A cysteine, the second of an adjacent pair that follows two glycines, lies in a loop at the heart of this site. It belongs to an unannotated protein from a freshwater metagenome, possibly just one domain of it, and the binder is a 74-residue minibinder. All structures and outcomes here are computed, and none has been tested by experiment.

Target: MGTPRKCPDCGTKLVPIVFGMPGPELFDQARQGNVILGGCCIMPINPTRGCTQCGWEYMPPPTDEFEEQYLRELLSRDE

Starting binder: GKVVNFVIKLSDSPIAKQKIRRYLRRVLNKNPDLTVEEMIKIAEERVKKYPGKYEFWFMDKDGNIHTKTIEVPN

In silico complex, binder last:
């Protein structure tokens, strides 16, 4: 029950984020606003849903120490 | 044409790629009238923070895919 259905920033329904190298059909689904493209490689933790209006993305909670470290580094500030 | 979507093909660093992707996604969503050329310039500036090799695929509103490869030395 932890995956939100709506964007906390704007309330728009979240759509799936699909990973992999997109073909024409997947690009077309993204063009229609039905999915968000995640990229061609799987990361240790991946966002799974996102908002097509504001760009907010849901990051699932980490399941082990490796994922916790990965998420900590990912969210660290750019300086 | 106007950019409606994009993908970053992984080349070197998953963390850098994901940080760049999250940033560019928010830029695109907040600026829906960006052209491919403008989006490429924004991507070029952003990747300077993260040395590596990147291949971007940008889709415009007509369905055309524009590819840009950027290498940022250490």
């Amino acid at each position: 029950m932890g995956t939100p259905r709506k964007c906390p920033d704007c309330g728009t329904k979240l759509v799936p984020i699909v990973f992999g190298m997109p073909g024409p059909e997947l690009f077309d689904q993204a063009r229609q606003g039905n999915v968000i493209l995640g990229g061609c490689c799987i990361m240790p933790i991946n966002p799974t849903r996102g908002c097509t209006q504001c760009g907010w993305e849901y990051m699932p909670p980490p399941t082990d120490e490796f994922e916790e470290q990965y998420l900590r580094e990912l969210l660290s500030r750019d300086e | 044409g106007k950019v409606v979507n994009f993908v970053i093909k992984l080349s070197d660093s998953p963390i850098a790629k994901q940080k760049i992707r999250r940033y560019l996604r928010r830029v695109l969503n907040k600026n829906p009238d960006l052209t491919v050329e403008e989006m490429i310039k924004i991507a070029e500036e952003r990747v300077k923070k993260y040395p590596g090799k990147y291949e971007f695929w940008f889709m415009d509103k007509d369905g055309n895919i524009h590819t840009k490869t950027i290498e940022v030395p250490n």

The binder's first strand lies along the target loop holding that cysteine, C41. Its first helix spans target M43, E57 and the C-terminal region, while its second and third strands meet target F27. Edits always name binder residues, and each mutant is made from, and compared with, the best design so far.

The first mutant, Q18H, replaces a glutamine in the first helix that rests against target M43 and L74. Predicted affinity falls. The histidine version has no reliable pose, so the cause is uncertain, though a rigid ring may fit less easily than a flexible amide.

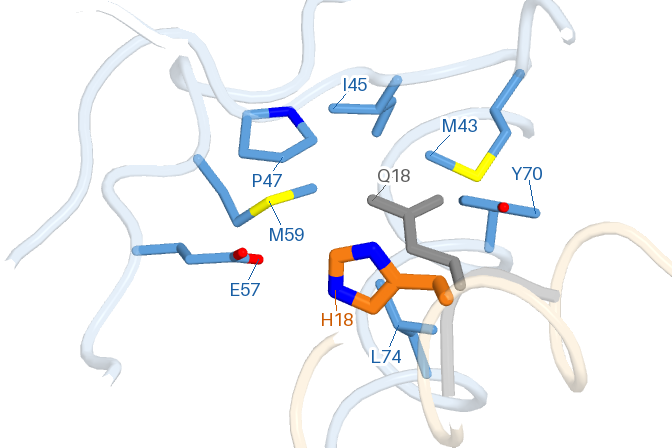
Binder edit Q18H near target M43, Y70 and L74, with the old side chain gray, the new one orange and target residues blue. In every panel, a dashed line is a polar contact in that particular model; the text goes by what most predictions agree on, which may be fewer bonds.

K9V shortens a first-strand lysine that lies against target C40. It ranks worse, and its placement on the target is uncertain. Valine generally suits strands, and the contacts offer no explanation.

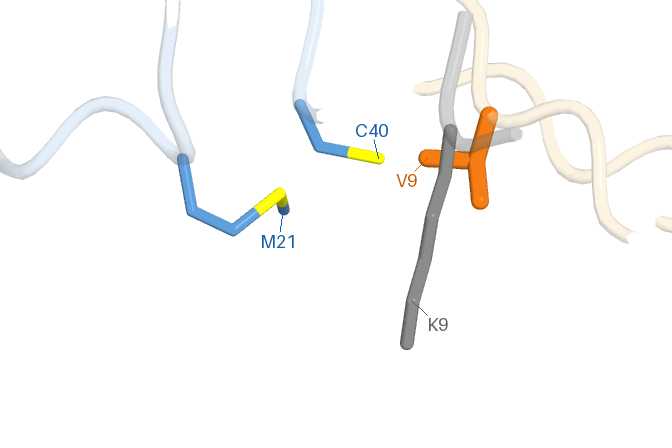
K9V laid onto the earlier design's pose, with target M21 and C40.

R21N exchanges a first-helix arginine that packs on target G38, hydrogen-bonds to its backbone and forms a salt bridge with E57. Predicted binding is weaker, with no dependable pose. A short, neutral asparagine probably cannot serve both the loop and the glutamate.

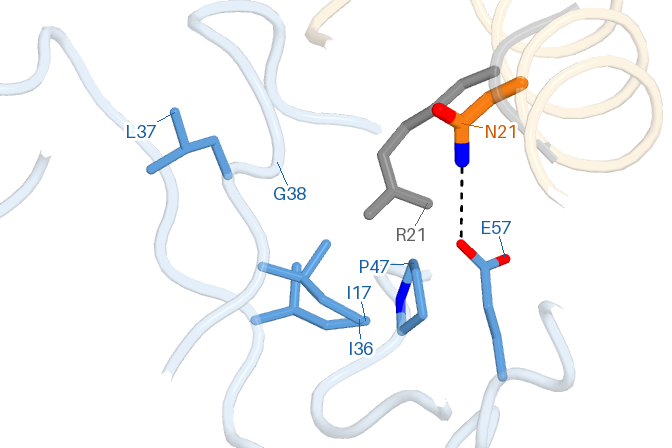
R21N with target L37, G38 and E57.

R26Y alters a first-helix arginine that only grazes target C54. The edit is predicted to be very damaging, and the binder finds no convincing position. So faint a contact does not account for a loss this large.

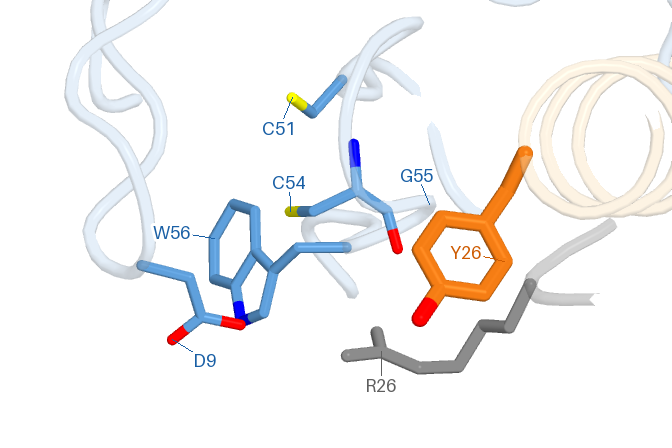
R26Y laid onto the earlier design's pose, with target C54, G55 and W56.

K17A trims a first-helix lysine that brushes target G39, C40 and C41. Computed binding goes up sharply, making this the best design so far. A17 packs on C41, binder Q18 gains hydrogen bonds to the backbone of G38 and C41, and binder I15 reaches M43, while some packing on L74, F27 and R31 is lost. A methyl group likely lets the helix settle closer to the loop, whose backbone offers partners for polar side chains.

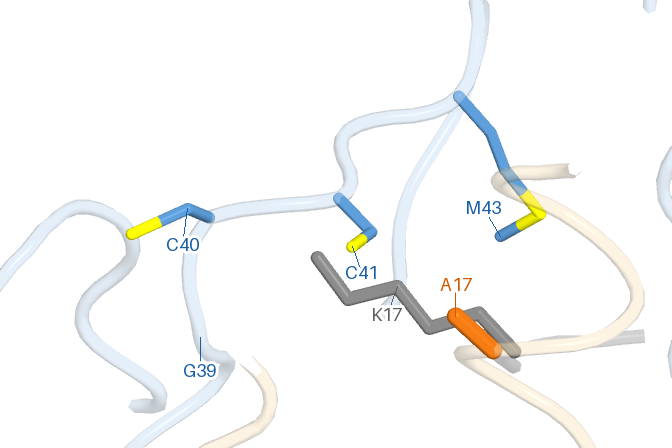
K17A with target G39, C40, C41 and M43.

The next mutant pairs K9V with K49M. Binder K9 now lies against target M21, and K49, in the second helix, against D78. Predicted affinity rises, and both edits are carried forward. V9 touches M21 and C40, M49 stays on D78, and binder V7 leaves M21. Valine plausibly suits these sulfur-bearing neighbours, but it ranked worse alone before K17A, so either the changed setting or K49M may be responsible.

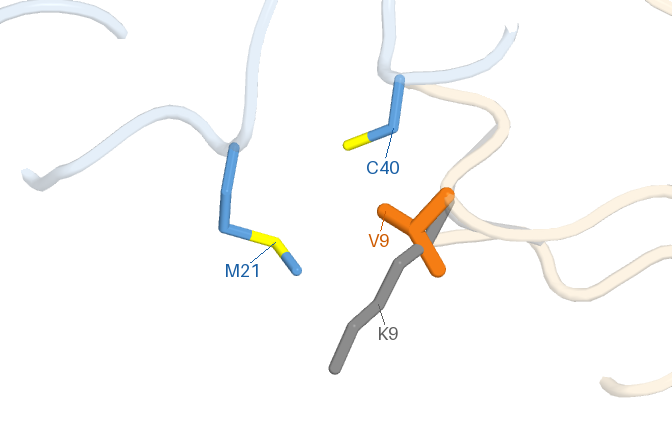
K9V with target M21 and C40.

R25W puts tryptophan in the first helix, where arginine at this stage barely reaches target I36 and L37. The mutant ranks far worse. W25 does pack on I36, so added hydrophobic contact is not enough, and the ring may be too bulky here.

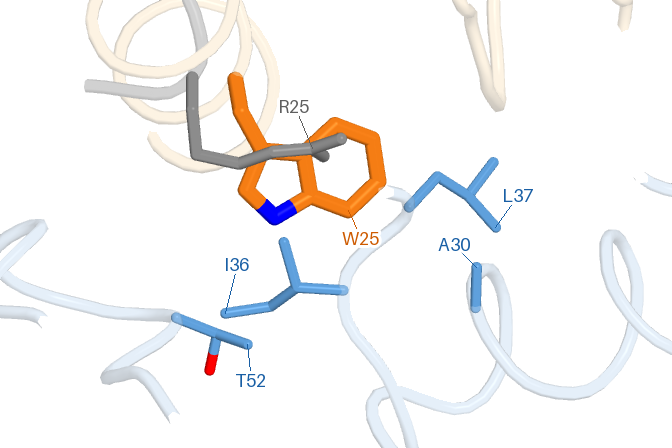
R25W with target I36, L37 and T52.

A17I and R21E together change the alanine on target C41 and the arginine that meets G38 and E57. Predicted binding is much weaker, and no trustworthy pose emerges. Isoleucine could crowd the loop and glutamate could repel E57. Both readings agree with the earlier single edits, but the effects cannot be separated.

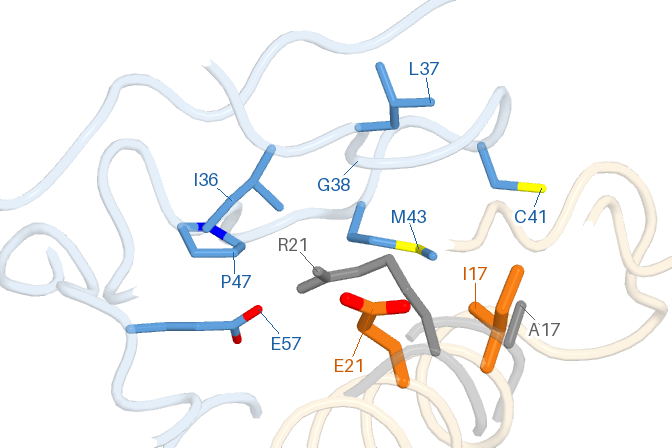
R21E and A17I with target G38, C41 and E57.

V9S comes with K19N. The valine sits on target M21 and C40, while the first-helix lysine packs on E73 and L74, hydrogen-bonds to S76 and the E73 backbone, and forms salt bridges with E73 and D78. Computed binding drops steeply. S9 keeps only M21, N19 shifts to R77, and binder M49 and Y50 lose D78, although R22 gains a salt bridge to it. The acidic tail probably prefers a long, positive side chain at 19, but V9S may share the blame.

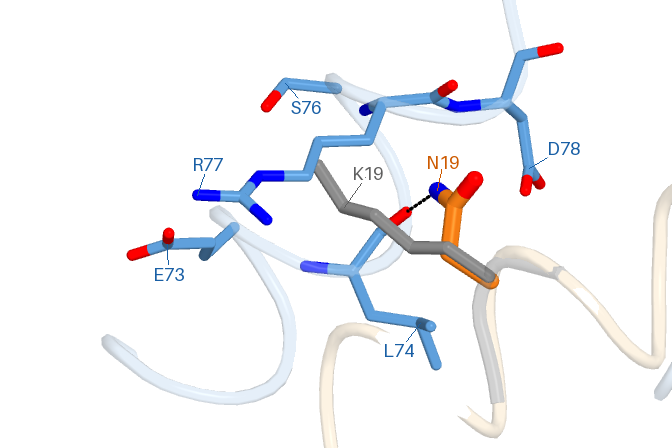
K19N with target E73, L74, S76, R77 and D78.

I8M and R25M replace a first-strand isoleucine, which packs on target C41 and pairs its backbone with C40, and the arginine skimming I36 and L37. Predicted affinity falls a long way. M8 retains the backbone bond but leaves C41, as does binder P14, and contacts from M49 and Y50 to D78 are lost. M25 settles on I36, like the tryptophan before it. Looser packing around C41 or a large hydrophobic residue at 25 could be the cause.

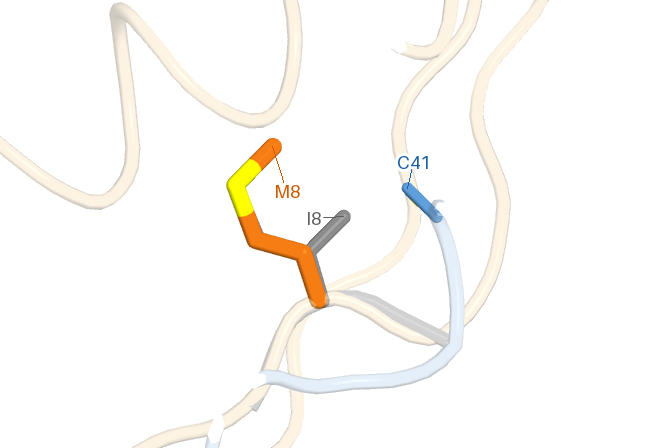
I8M with target C41.

S11A and R25S affect two light contacts, the first-strand serine's with target C41 and the arginine's with I36 and L37. The pair is predicted to be tolerated, ranking about the same, and is not kept. A11 still only brushes C41, and S25 has no lasting partner. This suggests that R25 contributes little at this stage, and that its earlier replacements may have hurt through what they added.

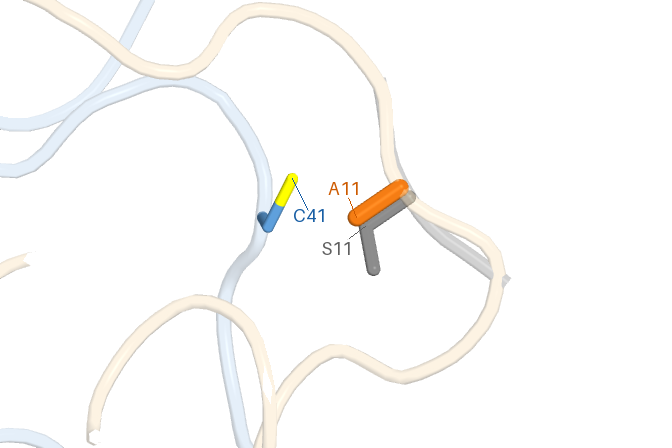
S11A with target C41.

I15V and R22L both lie in the first helix. The isoleucine touches target M43, Y70, E73 and L74, and the arginine packs on L74 and forms a salt bridge with E57. The combination is predicted to be advantageous and becomes the best design so far. V15 gives up only L74, which L22 covers along with E57. Binder R25 now packs on I36 and hydrogen-bonds to the backbone of C51 and G55, while K19 loses its salt bridge to E73. Leucine may suit L74 and let the helix reseat, though neither edit is isolated.

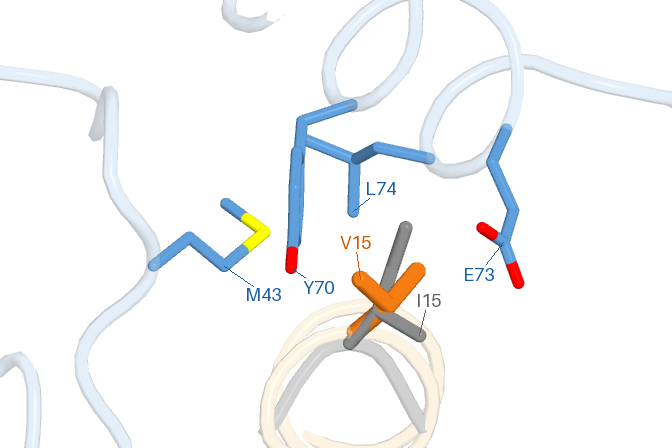
I15V with target M43, Y70, E73 and L74.

N29K and M49L change a first-helix asparagine resting on target Q53 and the methionine on D78. Computed binding goes down. K29 moves to T52 and bonds to its backbone, L49 scarcely reaches D78, and binder N5 and W57 lose L37 and F27, respectively. The new hydrogen bond apparently does not offset the lost packing, whichever edit causes it.

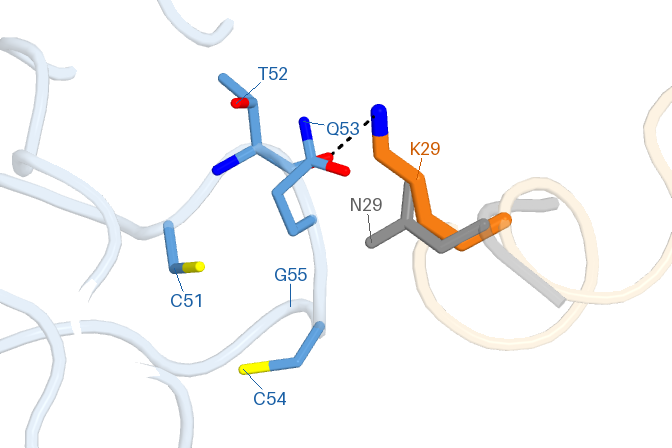
N29K with target T52 and Q53.

M59R swaps a second-strand methionine that lies on target F27. It ranks worse. R59 stays on F27 and even adds a salt bridge with D28. The aromatic patch may prefer an uncharged partner, and an exposed salt bridge often gains little over contact with water.

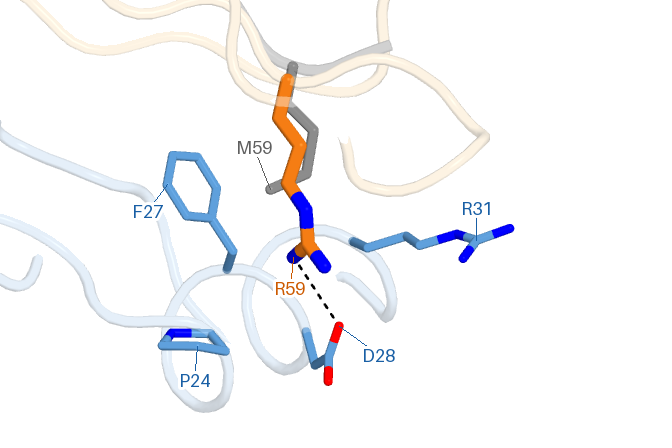
M59R with target F27 and D28.

V7I and K19Q alter a first-strand valine against target P22, L37 and G39, and the lysine engaging E73, L74, S76 and D78. Predicted binding weakens. I7 keeps the same partners, but Q19 barely meets L74 and D78, and binder V9 loses C40. As with K19N, removing the charge is a likely cause, although the accompanying edit again prevents a firm assignment.

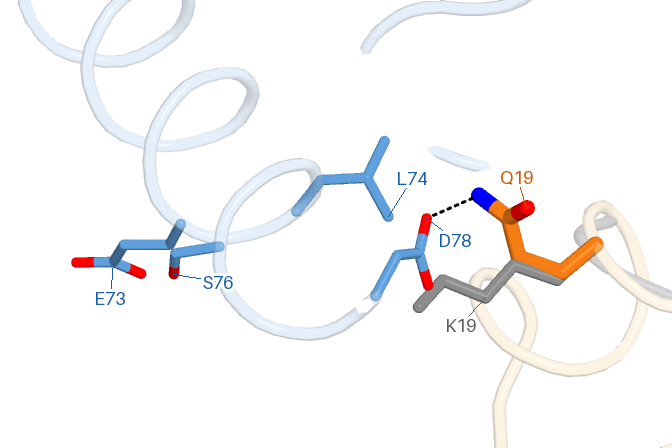
K19Q with target E73, L74, S76 and D78.

M49Y and I65M replace the methionine on target D78 and a third-strand isoleucine on F27. Predicted affinity is essentially unchanged, and the edits are not adopted. Both new residues keep those partners, while binder R25 loses its bond to G55 and W57 leaves F27. These positions seem to allow some variety among large, uncharged side chains.

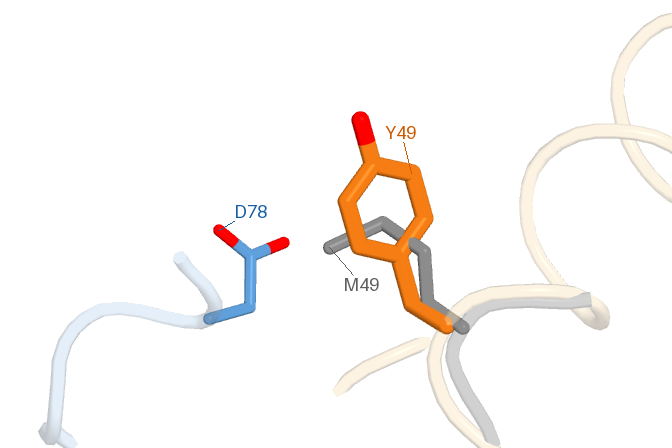
M49Y with target D78.

The best design overall carries K9V, I15V, K17A, R22L and K49M. It ranks far better than the start, and its interface is predicted with confidence.

Final binder: GKVVNFVIVLSDSPVAAQKIRLYLRRVLNKNPDLTVEEMIKIAEERVKMYPGKYEFWFMDKDGNIHTKTIEVPN

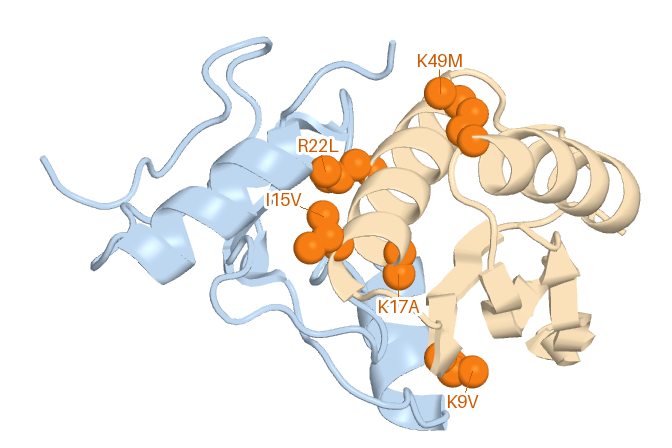
The final complex, with the target pale blue, the binder pale orange and side chains that differ from the start as orange spheres.

Against this target, the predictions favor a close fit to the G38–C41 loop. The clearest gain comes from a small side chain at binder position 17, with Q18 bonding to the loop backbone. Beside them, branched hydrophobic residues at binder 7, 8 and 9 cover target M21, P22, L37, C40 and C41, and the backbone of I8 pairs with C40.

The predictions also favor long, positive side chains at binder 21, facing target G38 and E57, and, less conclusively, at 19, facing E73, S76 and D78. Binder R25 ends up reaching E57 and the backbone of C51 and G55. Hydrophobic residues at binder 15 and 22 suit target M43, Y70 and L74, as do those at 57, 59 and 65 around F27, while binder M49 and Y50 hold D78.

They disfavor bulk at binder 17, histidine at 18, loss of positive charge at 19 or 21, large hydrophobic residues at 25, tyrosine at 26 and arginine at 59. An added contact or salt bridge does not by itself mean stronger predicted binding.